Student: The target is a TonB-dependent receptor from Pasteurellaceae, possibly one domain of it: MKKILLLASFSVFSASAMAEDFHQNCVDYFKAIEESKDMPAESKKMMLDTIKPQFAALPKEAQAEACKQALADLKESAKEE

The starting binder is a nanobody, numbered sequentially along its chain: QVQLQESGGGLVQAGGSLRLSCAASGSVFSDNRRTWYRQAPGKQREWVATMFIMGYPTYASSVEGRFTLSRDNAKNTVYLQMNSLKPEDTAVYYCNLLQGSTQYWGQGTQVTVSS

In silico complex, binder last:
Amino acid sequence: MKKILLLASFSVFSASAMAEDFHQNCVDYFKAIEESKDMPAESKKMMLDTIKPQFAALPKEAQAEACKQALADLKESAKEE
Amino acid sequence: QVQLQESGGGLVQAGGSLRLSCAASGSVFSDNRRTWYRQAPGKQREWVATMFIMGYPTYASSVEGRFTLSRDNAKNTVYLQMNSLKPEDTAVYYCNLLQGSTQYWGQGTQVTVSS
């Protein structure tokens, strides 16, 4: 039986999602970095490439707490200016 | 190939302080993430604090305000200053180092807080 695998052939998740589930707090933190206007796109990509593996290596409960703090710190830094 | 040596554990009365050290040797990258975990008898290992590359140190809510991370790059050593210790802080404390995609673990240091 031939399935409609065009969706599967377009499964580029491996390019964008590495099949890893981050805690939602980390998803929010990474998105806030991506949406920041304080740095050029190349700098955002370098930062995200550096920090994502570090958070992925933490247990999910640690991700929840660490990313919540990181997002709060990012928001506080933007406010102080 | 990285070796981690924790030290500074011991017996202390509640309200006291200890400073743990995590010294790294071997093929250590200049940029590496350091994390402290702890495990009390009969419990699962829990995250305590992380010194991130490109970021602020972060802490589990149970220790925030009482524990502080610092780093001495010349010695490849991360410190955990533990103040206002409570009996529930009693555990073996483990240092973890992440560089690239590889994690390394120390043997742990015992912290005992008596009431």

All structures and binding outcomes here are computed predictions, not laboratory measurements.

Does R33K/T58P weaken or strengthen the binder's grip?

Tutor: It greatly weakens the predicted grip. In the starting design, our reference, binder R33 lies against target Q54 and hydrogen-bonds to its backbone, while T58 rests on target A66 and Q69. The candidate has no reliable pose, so neither replacement can be singled out.

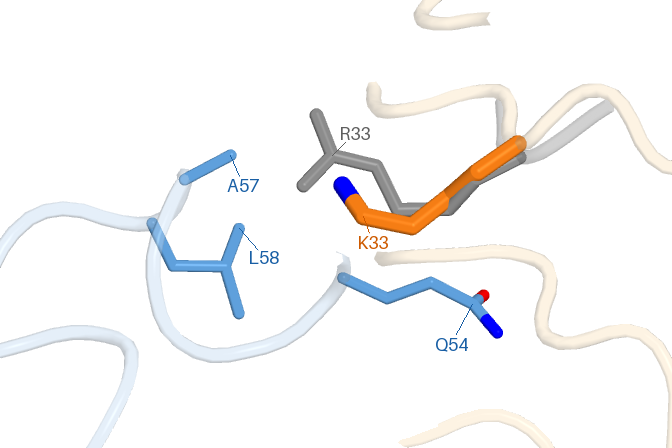
R33K overlaid on the earlier pose near target Q54, A57 and L58, with the old side chain gray, the new one orange and target residues blue. Dashes in these pictures mark polar contacts in a single prediction; the discussion ignores those that don't recur across predictions.

Student: Is F52Y/Y59K an improvement or a regression?

Tutor: A large predicted regression, with no dependable pose. Binder F52 nestles against target Q54, F55, L58 and A66, and the backbone of Y59 hydrogen-bonds to target Q69. An added hydroxyl may suit the mostly nonpolar patch around F52 poorly, though Y59K could also contribute.

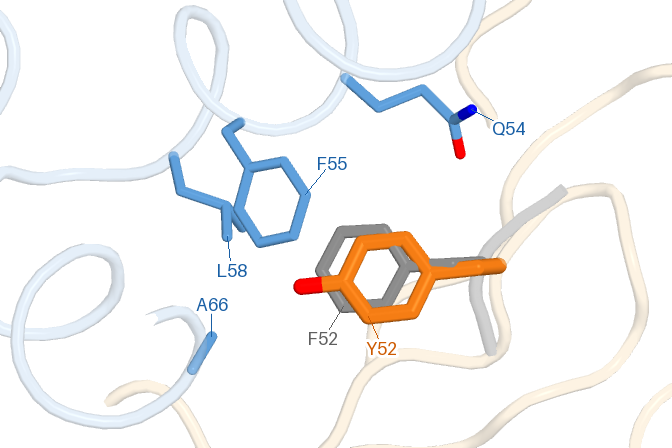
F52Y overlaid on the earlier pose, with target Q54, F55, L58 and A66.

Student: What happens to binding with Y56F/Y59T?

Tutor: It is predicted to go down. The replacements remove the hydroxyl of binder Y56, which leans on target D73, and the ring of Y59. The candidate cannot be placed with confidence, so contacts don't reveal which matters.

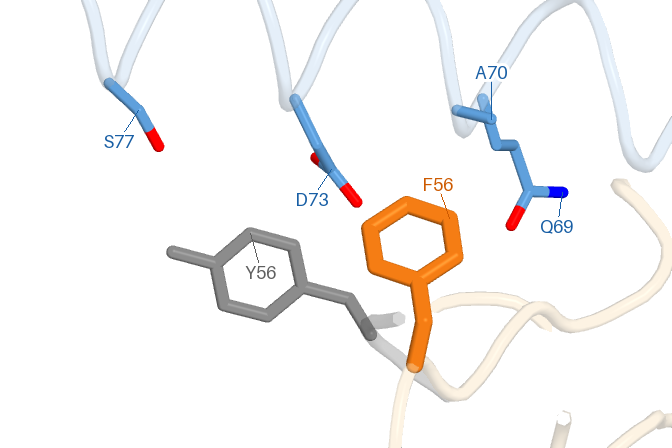
Y56F beside target Q69, A70, D73 and S77.

Student: Does the binder bind better with I53S/M54F?

Tutor: Yes, far better in the prediction. Binder I53 lay against target T50 and Q54. Serine keeps the backbone hydrogen bond to Q54 and adds one from its side chain, a good match for glutamine's amide. Binder residue 54 trades target M47 and T50 for nonpolar I51. Binder Y56 also gains hydrogen bonds to the target backbone at Q69 and A70, while T58 loses target Q69. Both replacements enter the reference and share the credit.

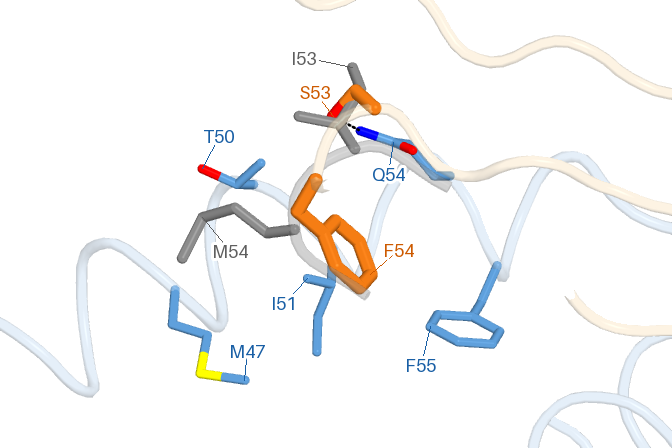
I53S/M54F with target M47, T50, I51, Q54 and F55.

Student: Is T58L/Q103F harmful or helpful?

Tutor: Very harmful, the prediction suggests, and no trustworthy pose emerges. Binder T58 sits against A66 on a target helix, where leucine may be too bulky. Binder Q103 only grazes target A57, but its replacement could matter too.

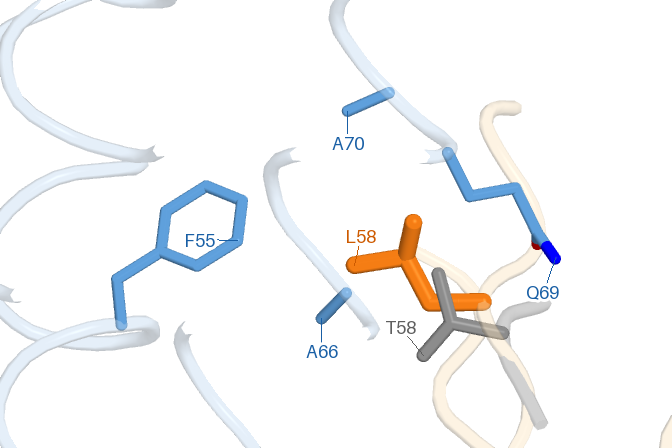
T58L near target F55, A66, Q69 and A70.

Student: How does D31S/Y56S alter the interaction?

Tutor: It leaves predicted binding about the same, and the reference stands. Binder residue 31 is peripheral either way. S56 keeps a hydrogen bond to target D73 but gives up the ring's packing and the bonds to the target backbone. New contacts may compensate: binder F54 reaches target M47 and T50, and T58 regains target Q69.

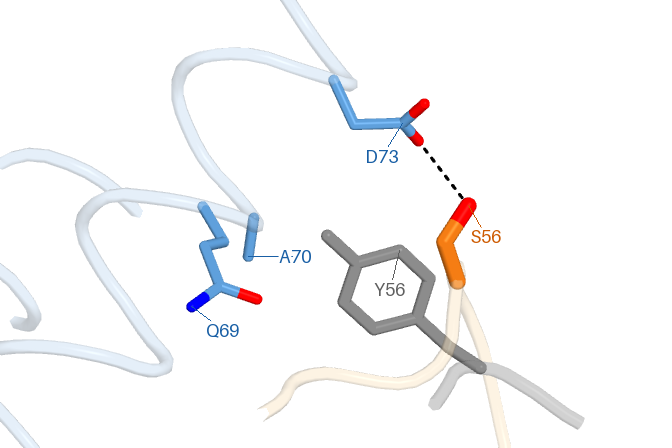
Y56S with target Q69, A70 and D73.

Student: Does R33L/L98I weaken or strengthen the grip?

Tutor: Neither, the modelled grip is essentially unchanged, so these are not kept. Binder L33 still lies against target Q54 without arginine's hydrogen bond, suggesting that bond is dispensable. Binder residue 98 leaves Q54 and merely brushes target A57. Elsewhere, binder T50 gains target L58 and F54 gains target Q54, while binder W47 loses target A66.

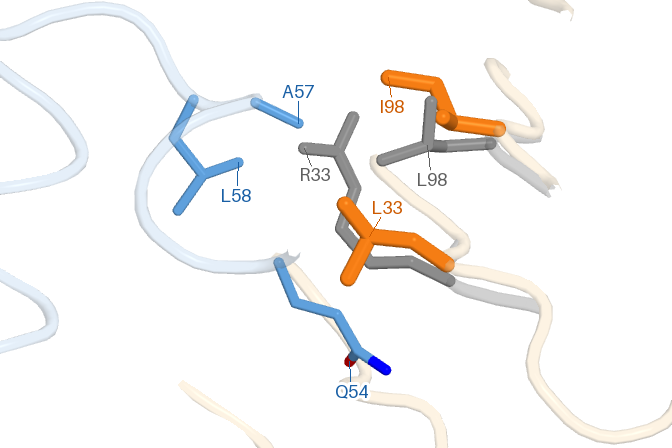
R33L/L98I near target Q54, A57 and L58, with the old binder overlaid on the new pose.

Student: Is F52H/Y56I an improvement or a regression over the reference?

Tutor: A severe computed regression, without a reliable pose. Histidine brings polarity where binder F52 meets target F55 and L58, and isoleucine cannot make Y56's hydrogen bonds to target Q69, A70 and D73. Either could be responsible.

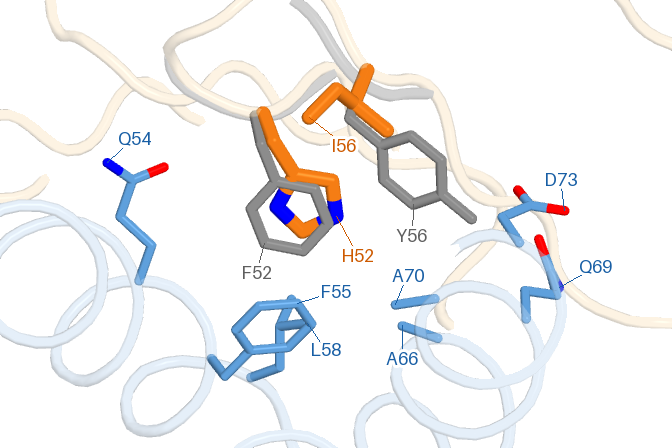
F52H/Y56I overlaid on the earlier pose, with target residues including F55, L58, A70 and D73.

Student: What happens to binding with S53Q/Q103F?

Tutor: It is expected to fall sharply, and the pose is uncertain. Glutamine may be too long to reproduce binder S53's hydrogen bond to target Q54. However, Q103F, near target A57, now appears in two poor candidates and could be at fault itself.

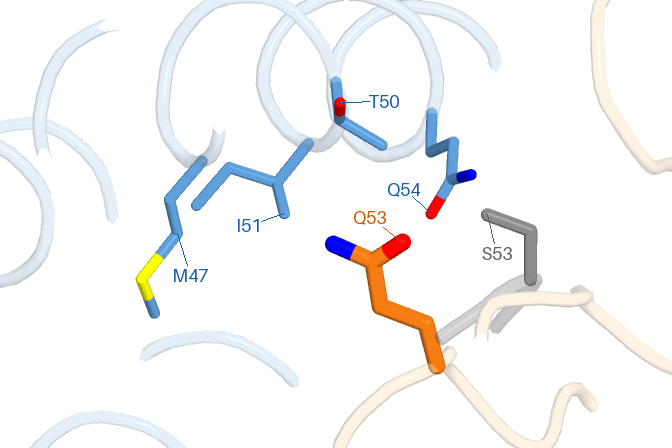
S53Q beside target M47, T50, I51 and Q54.

Student: Does the binder bind better with Y59F/L98D?

Tutor: No, it is predicted to bind far worse. Phenylalanine could in principle keep binder residue 59's backbone bond to target Q69. Aspartate puts a charge where binder L98 presses on target Q54, which seems the likelier cost, though there is no dependable pose to check.

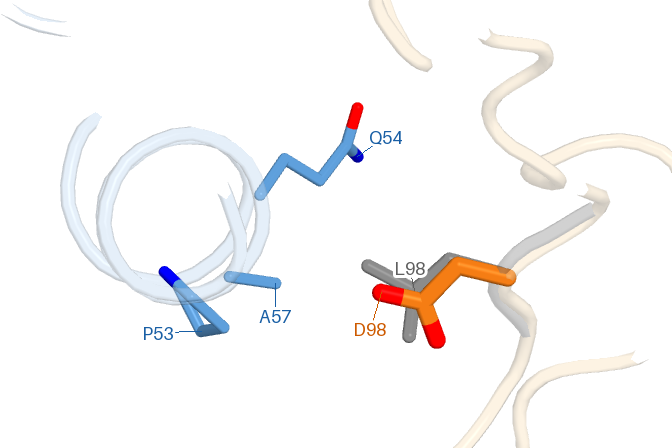
L98D overlaid on the earlier pose, with target P53, Q54 and A57.

Student: Is T35W/F52A harmful or helpful?

Tutor: Apparently very harmful to modelled binding, with no convincing placement. Alanine removes the binder ring that covers target Q54, F55 and L58. A large tryptophan at binder position 35, where threonine only skims L58, evidently doesn't make up for it and may itself crowd the site.

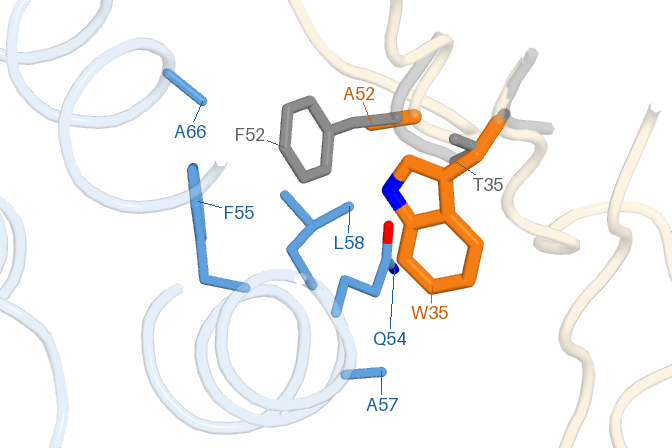
T35W/F52A overlaid on the earlier pose, with target Q54, F55, A57, L58 and A66.

Student: How does R33M/Y56F alter the interaction?

Tutor: The predicted interaction is enhanced, and both replacements join the reference. Binder M33 rests on target Q54, F56 lies across target Q69, A70 and D73, and binder T58 regains Q69. Both replaced positions give up hydrogen bonds, so nonpolar packing seems sufficient there. Y56F fared worse alongside Y59T, which suggests that its partner or the surrounding design matters.

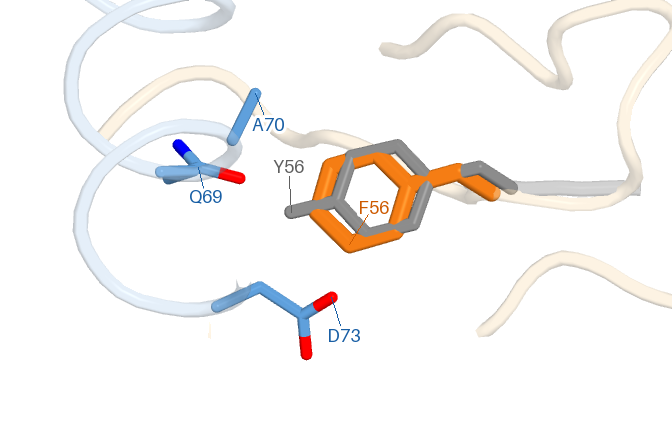
Y56F with target Q69, A70 and D73.

Student: Does S53Y/F54I weaken or strengthen the grip?

Tutor: It weakens the computed grip greatly. Binder Y53 reaches target T50 and keeps its backbone bond to target Q54, but serine's side-chain bond is gone. Binder F54 was seated on target I51 and F55, whereas I54 only brushes target Y29, M47 and I51. Either loss could explain the drop.

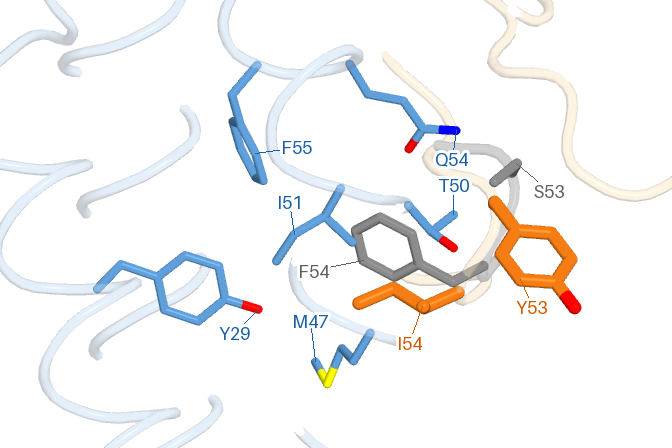
S53Y/F54I among target Y29, M47, T50, I51, Q54 and F55.

Student: Is P57T/T58M an improvement or a regression?

Tutor: A predicted regression. Binder residue 57 loses its faint touch on target Q69. M58 adds target A70 to A66 and Q69, but binder F52 loses target L58 and A66. The longer side chain may win its own contact at the expense of that ring's seating.

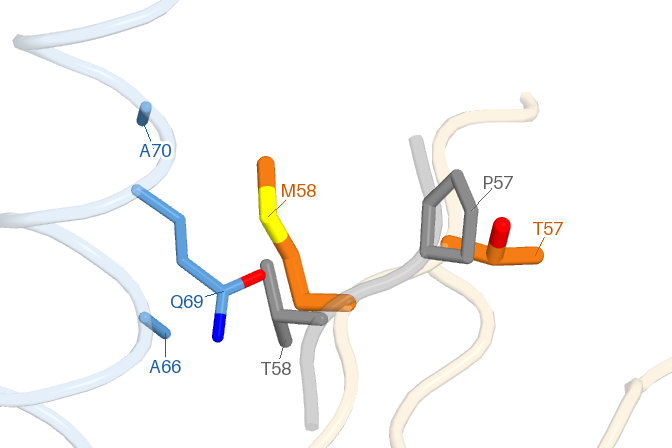
P57T/T58M beside target A66, Q69 and A70.

Student: What happens to binding with P57K/T58A?

Tutor: It is expected to go up, and both replacements pass into the reference. Binder K57 only grazes target Q69, as proline did, while A58 keeps target A66 and lets go of Q69. The contacts don't explain the gain. A smaller residue may fit the helix better, or removing proline may relax the binder's backbone.

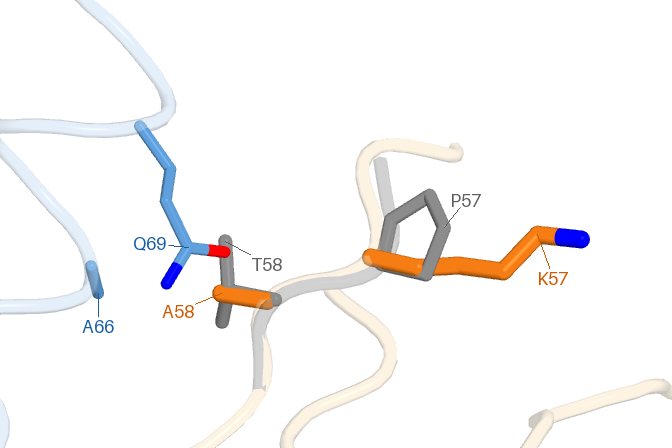
P57K/T58A with target A66 and Q69.

Student: Does the binder bind better with F52Y/Y59H?

Tutor: No, far worse in the prediction. Binder H59 preserves the backbone bond to target Q69, but Y52 holds only target F55, losing Q54 and L58. Binder F54 and F56 both pick up target M47, with F54 leaving target F55 and F56 leaving target Q69 and A70. The extra hydroxyl plausibly unsettles the whole aromatic cluster, although it isn't tested alone.

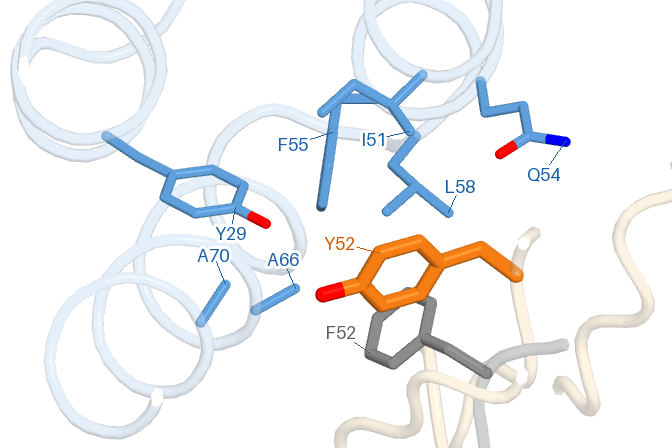
F52Y among target Y29, I51, Q54, F55, L58, A66 and A70.

Student: Is A58V/Y59W harmful or helpful?

Tutor: Harmful, going by the prediction. Binder V58 adds contact with target Q69, and W59 keeps its backbone bond there. Yet binder F54 loses target F55, S61 loses a hydrogen bond to target E65, and binder E64 comes close to E65's like charge. The added bulk may shift the binder unfavorably.

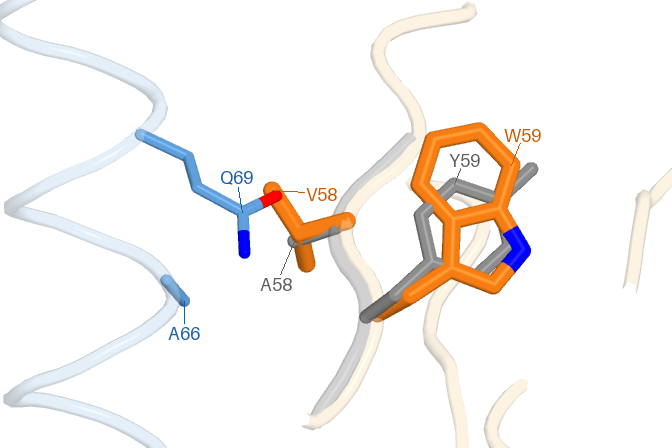
A58V/Y59W beside target A66 and Q69.

Student: How does F54I/Y59S alter the interaction?

Tutor: Predicted binding is essentially unaltered, so the reference stays. Binder I54 holds target I51 though not F55, and S59 keeps the backbone bond to target Q69. Neither ring seems essential here, which points toward S53Y as the main problem in S53Y/F54I.

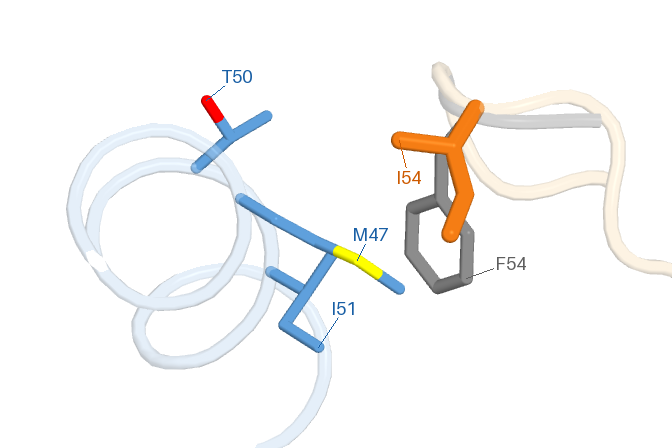
F54I near target M47, T50 and I51, with the old binder overlaid on the new pose.

Student: Which design is best overall?

Tutor: The one carrying R33M/I53S/M54F/Y56F/P57K/T58A, which has a confidently modelled interface and is predicted to bind far better than the start: QVQLQESGGGLVQAGGSLRLSCAASGSVFSDNMRTWYRQAPGKQREWVATMFSFGFKAYASSVEGRFTLSRDNAKNTVYLQMNSLKPEDTAVYYCNLLQGSTQYWGQGTQVTVSS

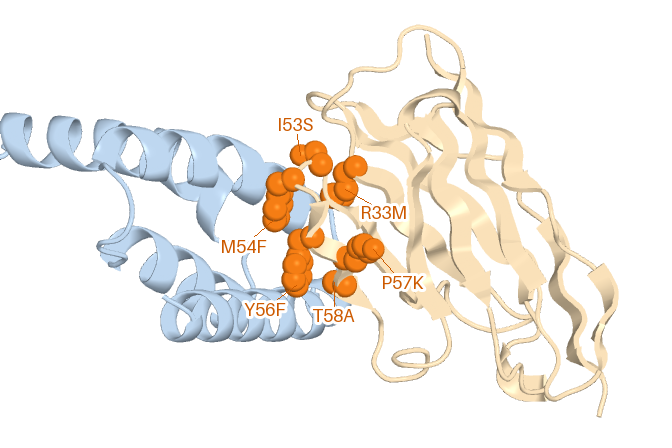
The final complex, with the target pale blue, the binder pale orange and side chains that differ from the start as orange spheres.

Student: What does this target want from a binder?

Tutor: The predictions favor a mostly nonpolar CDR2 laid against the target's helices. Binder F52 covers target Q54, F55 and L58, a hydrophobic residue at 54 meets target I51, and F56 spans target Q69, A70 and D73. Small residues are favored between these: serine at binder 53, bonding twice to target Q54, and alanine at 58, against target A66.

Uncharged, nonpolar side chains at binder 33 and 98 also suit target Q54. The binder's framework completes the surface, with Y37 on target P59, W47 on target A62, E65 and A66, and S61 bonding to E65. Binder position 59 reaches target Q69 through its backbone, though serine is its only replacement seen without a predicted loss.

The predictions disfavor replacing binder F52, adding bulk at 53 or 58, or introducing L98D or Q103F. Because replacements come in pairs, each of these single-position preferences remains an inference.